# An antibody Fv against a Bacteroidota inorganic diphosphatase

The target was inorganic diphosphatase from Bacteroidota: MINPWHDVSIGPNSPEYVTGVIEIPKGSKGKYELDKESGMLLLDRVLFSAVHYPANYGFIPQTFCEDHDPLDILIISQIDIPSMTLVKAKVIGVMRMIDGGEADDKIIAVAADDQSVNYYEDISELPPHLMKETHRFFRGL

The starting Fv, numbered sequentially along each chain, was: VH: EVQLVQSGPELKKPGASVKVSCKASGYTFSFPFMNWVRQAPGQGLEWMGWIIIITGKPTYADDFKGRFVFSLDTSVSTAYLQISSLKAEDTAVYYCERRNSTSNWGQGTLVTVSS VL: DIQVTQSPSSLSASVGDRVTITCITSTDGGIGTNWYQQKPGKVPKLLISGTSKLQPGVPSRFSGSGSGTDFTLTISSLQPEDVATYYCLQEGYDTDTFGQGTKVEIK

Backbone model:
């Protein structure tokens, strides 16, 4: 069994916070993935045209296990967060997705320490165009 | 093998509370959702909402905002549905469902509310 | 929340008949539609996911189709073991909604 990170939960009464590991910064044309064996990022591909990641993208390490990939997370922040950065994130919802007939859901969160976004409590409070553009990005990816 | 085992039937009076449990096994209890579904006697299925497993953040369908509360105890891989201020119209079978590429259902918990 | 209207509410058909059940959603249909079968006294069973993906072990006489707001479950040749109530589920981006169900009987 390999569990490369411990959850850094902030206590039993902080139910909506998780730690995210950023793989892909907001605005990136590079699709990076964590290589489990090396612990390094692997460049999977460069996106075509003007398509860029709409938010910081990565995974939740406490969901990492031998049997499946960890849960994907999008972390909304005013900044582009470098790859391999640990981020305390407040979960505000889920963006449901299907890829190839299989569920491919994305956890949606805001960076807890970014005051420009940390007041959001629910995905429905986000600017409507943001979620539409995000959904279109992943549908076309 | 994925299994969802629910607590047994409940008989309650109006105004009481009930807590239905759904114990999961056979998969990692961090996969994103547990759904709750209601079926009143002779009626159809109603989606009540879901709970995100890793955070315990619930989402409720409009008709289930208020008296219905989803919760978790991840140390025993168990989801809960609590219904307060029970009414006769809460009489139903309550199911938990895990859905990803397939669908797994608990056996259902009959809650009967009568005076 | 999205409203889903399933029709018909019941039907009666002969063995071998083609059966069609329709779900219409109040808005554009989210990510897809699932179809469930529930036999009396049993828990629901998923037949079709993502509008048209047949689940393992489900007979090929079952098929799903649709887009936008209109979705259909078809049983190409009704069999006696298909007597059940069928439900569509509209999977939204952040909510799900069941149709009211269609009871299928053999004449």
């Amino acid at each position: 069994m390999i569990n490369p990170w411990h959850d850094v939960s902030i206590g039993p009464n902080s139910p909506e916070y998780v730690t995210g590991v950023i793989e892909i910064p907001k605005g990136s044309k590079g699709k990076y993935e964590l290589d489990k064996e090396s612990g390094m990022l692997l460049l999977d591909r460069v996106l075509f045209s003007a398509v860029h990641y709409p938010a910081n993208y990565g995974f939740i390490p406490q969901t990492f296990c031998e049997d499946h990939d960890p849960l994907d997370i999008l972390i909304i922040s005013q900044i582009d967060i470098p790859s391999m950065t640990l981020v305390k994130a407040k979960v505000i919802g889920v963006m449901r997705m299907i890829d190839g007939g299989e569920a491919d859901d994305k956890i949606i969160a805001v960076a807890a320490d970014d005051q420009s976004v940390n007041y959001y409590e629910d995905i429905s409070e986000l600017p409507p165009h943001l979620m539409k553009e995000t959904h279109r990005f992943f549908r076309g990816l | 093998e994925v299994q969802l085992v629910q607590s047994g039937p409940e008989l309650k009076k109006p105004g009481a509370s009930v807590k239905v449990s759904c114990k999961a096994s056979g998969y990692t209890f961090s996969f994103p959702f547990m759904n709750w579904v209601r079926q009143a006697p002779g009626q159809g299925l109603e989606w009540m909402g879901w709970i995100i497993i890793i955070t315990g953040k619930p989402t409720y369908a409009d008709d289930f905002k208020g008296r219905f509360v989803f919760s978790l105890d991840t140390s025993v891989s168990t989801a809960y549905l609590q219904i307060s201020s029970l009414k006769a119209e809460d009489t139903a079978v309550y199911y938990c469902e895990r859905r990803n590429s397939t669908s797994n259902w608990g056996q259902g918990t009959l809650v009967t509310v009568s005076s | 929340d999205i409203q889903v209207t399933q029709s018909p509410s019941s039907l009666s058909a002969s063995v071998g008949d083609r059966v069609t059940i329709t779900c219409i959603t109040s808005t554009d249909g989210g990510i897809g539609t699932n179809w469930y079968q529930q036999k009396p006294g049993k828990v629901p069973k998923l037949l079709i996911s993502g509008t048209s993906k047949l689940q393992p072990g489900v007979p090929s006489r079952f098929s799903g189709s649709g887009s936008g707001t209109d979705f259909t479950l078809t049983i190409s040749s009704l069999q006696p073991e298909d007597v059940a109530t069928y439900y569509c589920l509209q999977e939204g981006y952040d909510t799900d909604t069941f149709g009211q169900g269609t009871k299928v009987e053999i004449k």

All structures and binding outcomes here were computed predictions, and none was measured in an assay.

## The heavy-chain loops and their light-chain neighbours

The first mutant changed heavy-chain Phe33 to Trp, in CDR-H1, where the phenyl ring lay against target Val94 and Arg96. Binding was expected to decrease relative to the parent, the best design so far. The mutant could not be placed reliably on the target, perhaps because the larger indole did not fit.

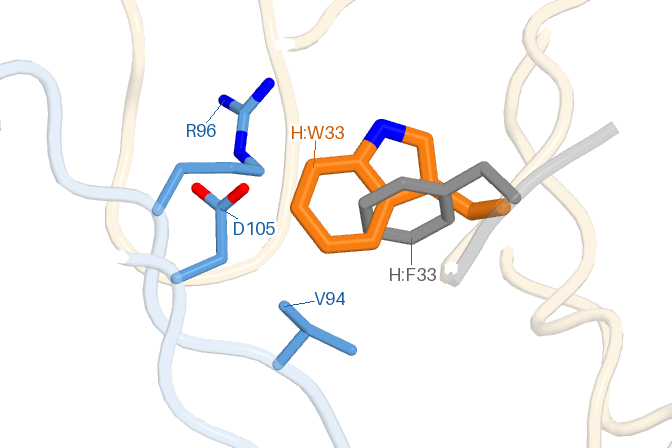
Heavy-chain Phe33 to Trp beside target Val94, Arg96 and Asp105, with the old side chain gray, the new one orange and target residues blue. Dashes in these pictures mark polar contacts in a single prediction; the text goes by what most predictions agree on, which may be fewer bonds.

Heavy-chain Gly56 to Trp added a side chain at a CDR-H2 position with no consistent target contact. The mutant was predicted to roughly match the parent and was not kept. The indole only grazed target Ser9, Pro12 and Glu16, probably burying too little surface to matter.

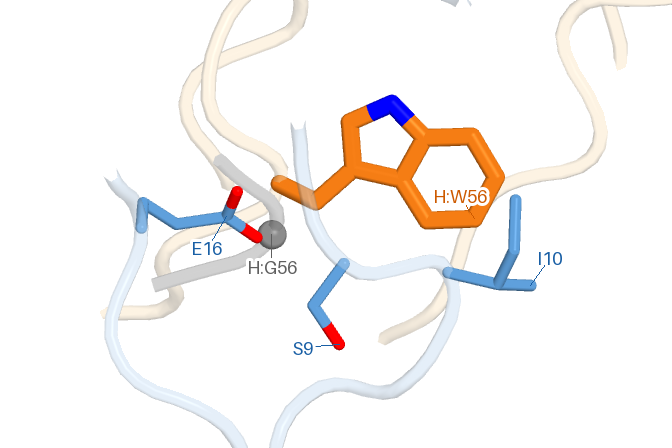
Heavy-chain Gly56 to Trp near target Ser9, Ile10 and Glu16.

One mutant combined heavy-chain Ile52 to Asp with light-chain Ile31 to Phe and Asp96 to Glu. Ile52 had rested on target Gly93 and Val94, while Ile31 lay against target Arg96 and Asp96 formed a salt bridge with it. With these mutations, predicted affinity was far lower, and no dependable binding mode emerged. A carboxylate on a nonpolar strand surface was a plausible liability, though any of the three could have contributed.

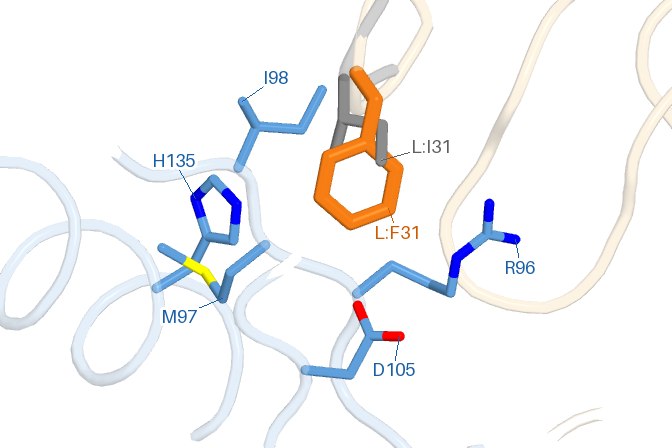
Light-chain Ile31 to Phe, overlaid on the parent's pose, near target Arg96, Ile98 and His135.

Heavy-chain Ile54 to Phe was paired with light-chain Gly30 to Arg. Ile54 had nestled against target Ile60 and Leu71, whereas Gly30 had no lasting contact. The pair was predicted to lower affinity, and its placement was uncertain. Either a rigid ring among aliphatic side chains or the loss of a flexible glycine might have been responsible.

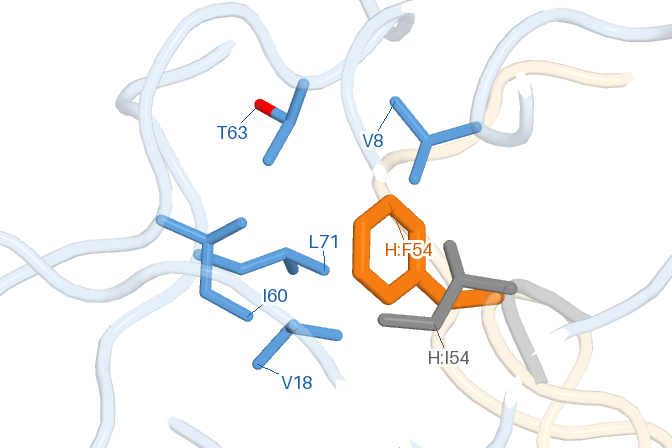
Heavy-chain Ile54 to Phe among target Val18, Ile60, Thr63 and Leu71.

Heavy-chain Asn100 to Val and light-chain Gly50 to Ser altered residues that only brushed target Ala103 and Ile98, respectively. Binding was expected to fall below the parent's, and the model settled on no clear arrangement. Such faint original contacts did not explain the loss.

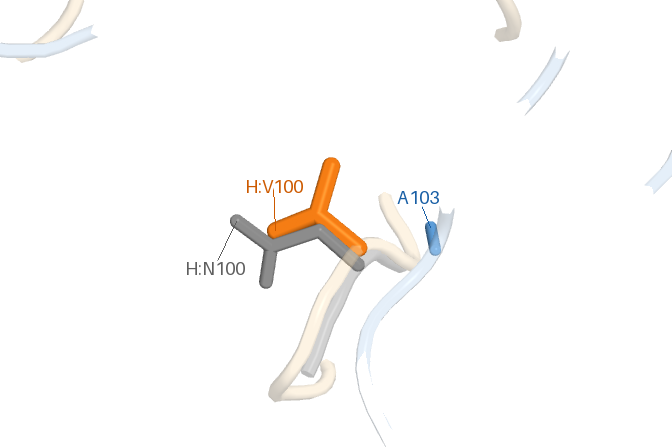
Heavy-chain Asn100 to Val beside target Ala103.

## The contacts around target Arg96 and its strand

Light-chain Asp96 to Glu, now made alone, lengthened a CDR-L3 side chain that formed a salt bridge with target Arg96. The mutant was predicted to underperform the parent and lacked a well-defined pose. Since the charge was conserved, the bridge probably depended on the shorter reach of aspartate.

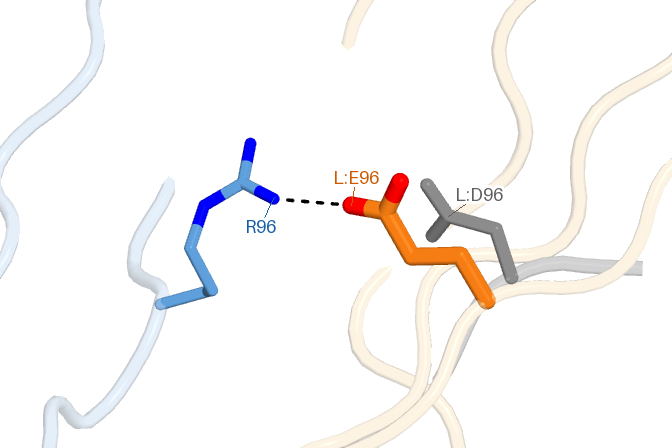
Light-chain Asp96 to Glu beside target Arg96.

Three heavy-chain mutations came together: Thr28 to Tyr, Trp50 to Asp and Lys57 to Asp. Thr28 had skimmed target Cys65 and His68, and Trp50 had lain against target Arg96. Lys57 had touched target Glu16 and Ile92, hydrogen-bonded to the Glu121 backbone and formed a salt bridge with Asp122. Modelled affinity was lower, with no trustworthy pose. Charge reversal beside acidic target residues and removal of the indole were both likely costs.

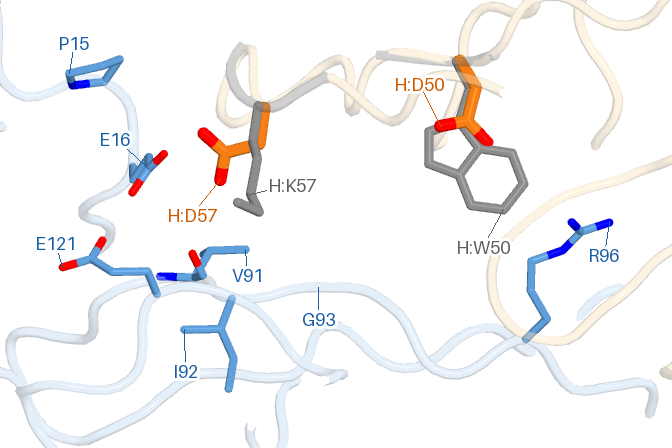
Heavy-chain Lys57 to Asp and Trp50 to Asp, overlaid on the parent's pose, near target Glu16, Ile92, Arg96 and Glu121.

Heavy-chain Trp50 to Glu was combined with Ser30 to Thr and Asn100 to Gly in the same chain. Beyond the contact of Trp50 with target Arg96, Ser30 had lightly touched target Thr63, His68 and Leu71, and Asn100 target Ala103. The set was predicted to reduce affinity and left the complex poorly defined. An acid near the arginine may have been no substitute for a broad aromatic face, although that mutation was not isolated.

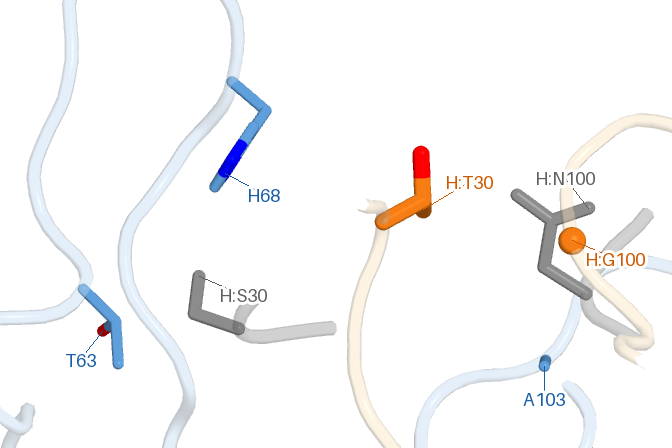
Heavy-chain Ser30 to Thr and Asn100 to Gly, overlaid on the parent's pose, near target Thr63, His68 and Ala103.

Heavy-chain Phe33 to Gln and Lys57 to Ser replaced the ring on target Val94 and Arg96 and the amine that reached target Glu121 and Asp122. Binding was expected to drop sharply, and no convincing complex was obtained. Nonpolar packing and a salt bridge had presumably been lost together.

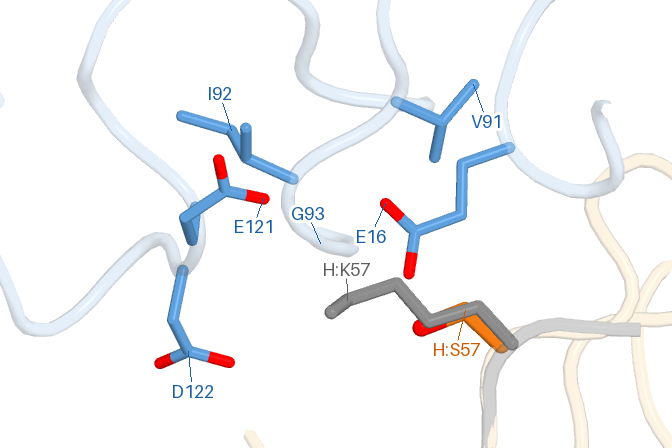
Heavy-chain Lys57 to Ser, overlaid on the parent's pose, near target Glu16, Ile92, Glu121 and Asp122.

Heavy-chain Phe33 to Asn accompanied light-chain Tyr93 to Thr, exchanging the rings on target Val94 and Arg96 and on target His135 for small polar groups. The mutant was predicted to bind less well than the parent and could not be positioned with confidence. Together with the Trp and Gln mutants, it suggested that heavy-chain position 33 suited both the size and the nonpolar character of phenylalanine.

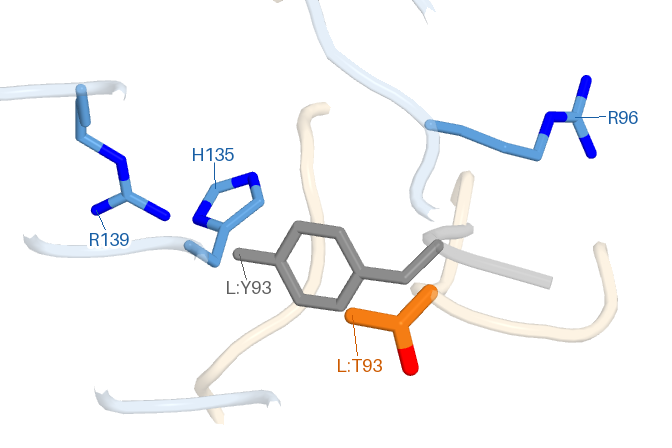
Light-chain Tyr93 to Thr near target Arg96, His135 and Arg139.

Another mutant carried heavy-chain Ser30 to Arg and Ile52 to Gly with light-chain Lys53 to Gln. Ser30 had grazed the target around His68, Ile52 had covered target Gly93 and Val94, and Lys53 had touched target Gly101 and formed a salt bridge with Glu102. Predicted affinity was much lower, and the pose was unresolved. Both mutants lacking Ile52 had thus fared very poorly, hinting that its packing mattered, though each carried other mutations.

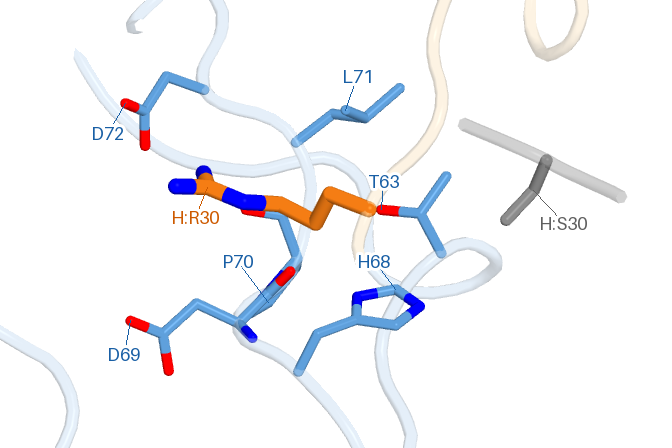
Heavy-chain Ser30 to Arg, overlaid on the parent's pose, near target Thr63, His68, Asp69 and Leu71.

## The light-chain CDR3 loop

Light-chain Asp94 to Asn removed a charge from a residue with no persistent target contact. The mutation was predicted to enhance affinity, and this mutant became the parent. Asn94 lightly touched target Ile123 and Ser124, and elsewhere heavy-chain Phe31 came to rest on target His68. The neutral amide may have relieved repulsion from nearby target Asp122.

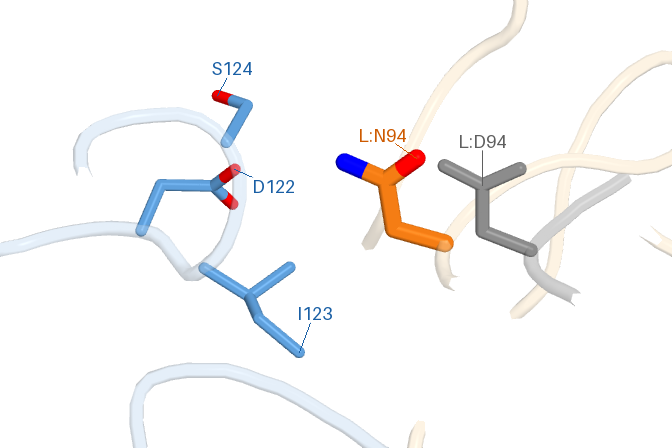
Light-chain Asp94 to Asn near target Asp122, Ile123 and Ser124.

Light-chain Tyr93 to Leu replaced the ring that lay against target His135. Binding was expected to stay about level, so the parent was retained. Leucine made only glancing contacts with target Val94, Met131 and Lys132, which suggested that an aromatic ring was not essential here.

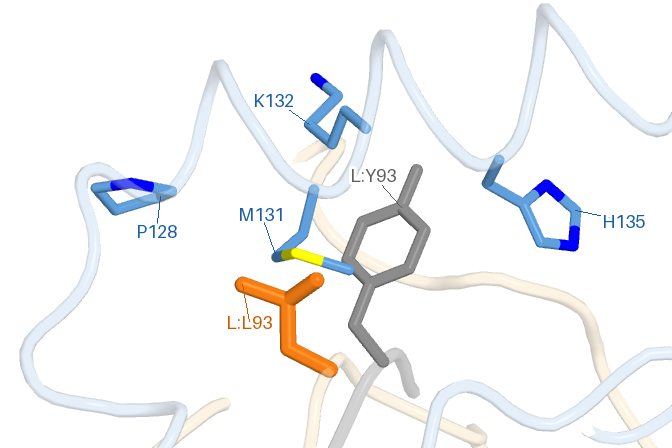
Light-chain Tyr93 to Leu near target Met131, Lys132 and His135.

## The heavy-chain CDR3 loop and the target surface from Arg96 to Ala103

Heavy-chain Asn100 to Arg was paired with light-chain Glu91 to Leu. Asn100 had brushed target Ala103, while Glu91 had lain against target Arg96 and formed a salt bridge with it. The mutant was predicted to bind about as well as the parent and was set aside. Arg100 packed against Ala103, and Leu91 just reached target Arg96 and Ile98. Either this salt bridge was worth little or the new packing offset its loss.

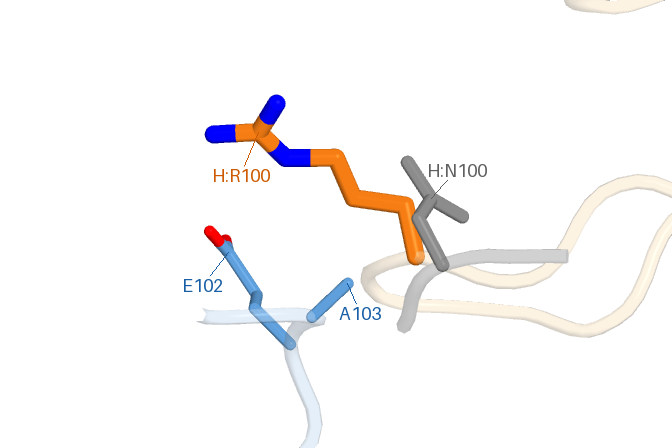
Heavy-chain Asn100 to Arg beside target Glu102 and Ala103.

Light-chain Glu91 to Leu returned with heavy-chain Phe31 to Arg and Arg99 to Phe. In the parent, Glu91 paired with target Arg96, Phe31 rested on target His68, and Arg99 held its positive charge close to that of target Arg96. With all three mutations, predicted affinity was higher, and the mutant became the parent.

The Fv shifted on the target. Phe99 packed against target Ile98 and Ala103, Leu91 against Ile98, and Arg31 against Leu71, which heavy-chain Pro32 no longer touched. Heavy-chain Asn100 gained a backbone-to-backbone hydrogen bond with target Ala103, and light-chain Ser49 met target Gly101 and hydrogen-bonded to its backbone. Replacing a repulsive charge with a nonpolar cluster around Ile98 was a likely reason, but no single mutation could be credited.

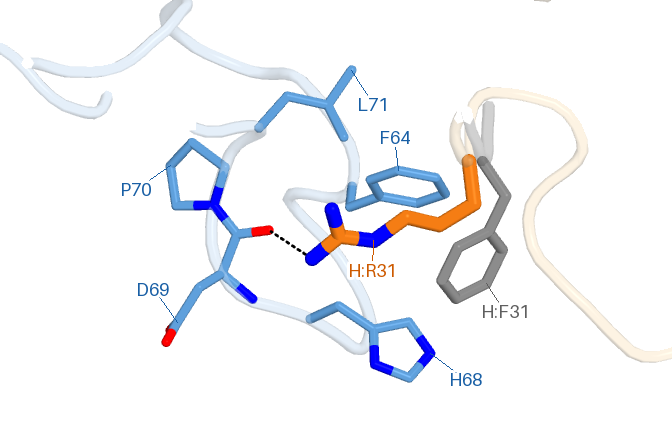
Heavy-chain Phe31 to Arg near target His68, Asp69 and Leu71.

Heavy-chain Thr55 to Ala was then combined with heavy-chain Asn100 to Arg. Thr55 had contacted target Pro15, Glu16 and Val91, and Asn100 held the backbone hydrogen bond to target Ala103. The pair was predicted to raise affinity and was carried forward.

Ala55 kept the Glu16 and Val91 contacts, and Arg100 kept the backbone bond. Heavy-chain Trp50 gained target Val94, and heavy-chain Ile54 exchanged target Ile107 for Thr63. Heavy-chain Lys57 stopped packing against target Asp122, and light-chain Lys53 lost its salt bridge with target Glu102. The smaller alanine may have let CDR-H2 settle more snugly, but these mixed changes gave no clear explanation.

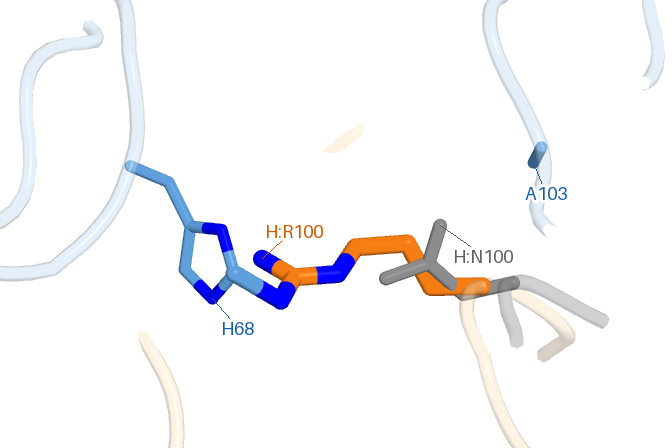
Heavy-chain Asn100 to Arg near target His68 and Ala103.

Heavy-chain Phe99 to Tyr added a hydroxyl to the ring lying on target Ile98 and Ala103. Binding was expected to decrease, and the parent stood. Tyrosine preserved the packing and hydrogen-bonded to the backbone of target Gly101. Target Glu16 also gained a backbone hydrogen bond with heavy-chain Ala55, and packing and a salt bridge with heavy-chain Lys57. These gains did not explain the result, though stripping water from the hydroxyl may have cost more than its bond repaid.

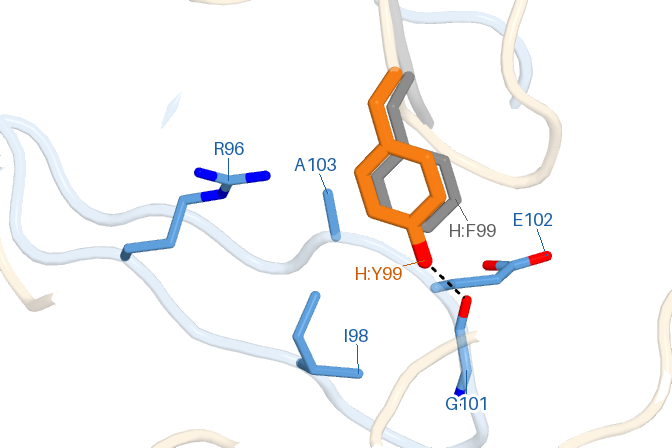
Heavy-chain Phe99 to Tyr among target Arg96, Ile98, Gly101 and Ala103.

## The interface as a whole

The best design carried heavy-chain Phe31 to Arg, Thr55 to Ala, Arg99 to Phe and Asn100 to Arg, with light-chain Glu91 to Leu and Asp94 to Asn. It was predicted to bind far better than the starting Fv, with moderate confidence in the modelled interface.

Its sequence was: VH: EVQLVQSGPELKKPGASVKVSCKASGYTFSRPFMNWVRQAPGQGLEWMGWIIIIAGKPTYADDFKGRFVFSLDTSVSTAYLQISSLKAEDTAVYYCERFRSTSNWGQGTLVTVSS VL: DIQVTQSPSSLSASVGDRVTITCITSTDGGIGTNWYQQKPGKVPKLLISGTSKLQPGVPSRFSGSGSGTDFTLTISSLQPEDVATYYCLQLGYNTDTFGQGTKVEIK

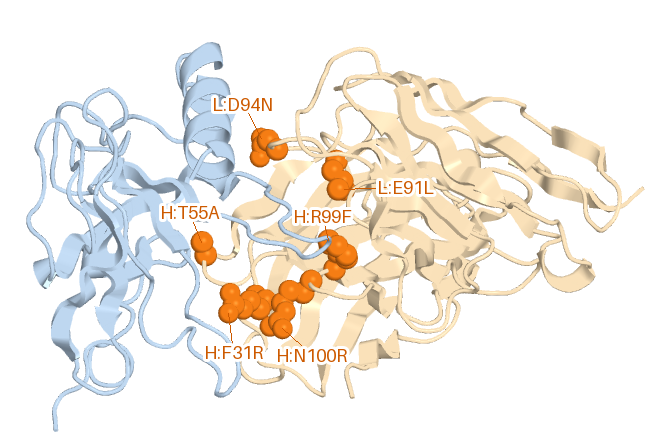
The whole final complex, with the target pale blue, the binder pale orange and side chains differing from the start as orange spheres.

The predictions favored nonpolar side chains of well-matched size. Heavy-chain Phe33, Trp50 and Ile52 covered the target strand around Val94, and heavy-chain Ile54 lay among target Val18, Ile60 and Leu71. Heavy-chain Phe99 and light-chain Ile31 and Leu91 gathered around target Ile98. Among charged residues, the predictions favored a short acid at light-chain position 96 for target Arg96 and, on less direct evidence, lysine at heavy-chain position 57 for target Asp122. Hydrogen bonds to the target backbone from Gly100 to Ala103 completed that edge of the site.

The predictions disfavored a larger ring at heavy-chain position 33, a hydroxyl on the ring at heavy-chain position 99, and a longer acid at light-chain position 96. They preferred a neutral amide to an acid at light-chain position 94. Judging only from combined mutations, they also argued against small or polar replacements at heavy-chain positions 33, 50 and 52, and against a positive charge facing target Arg96.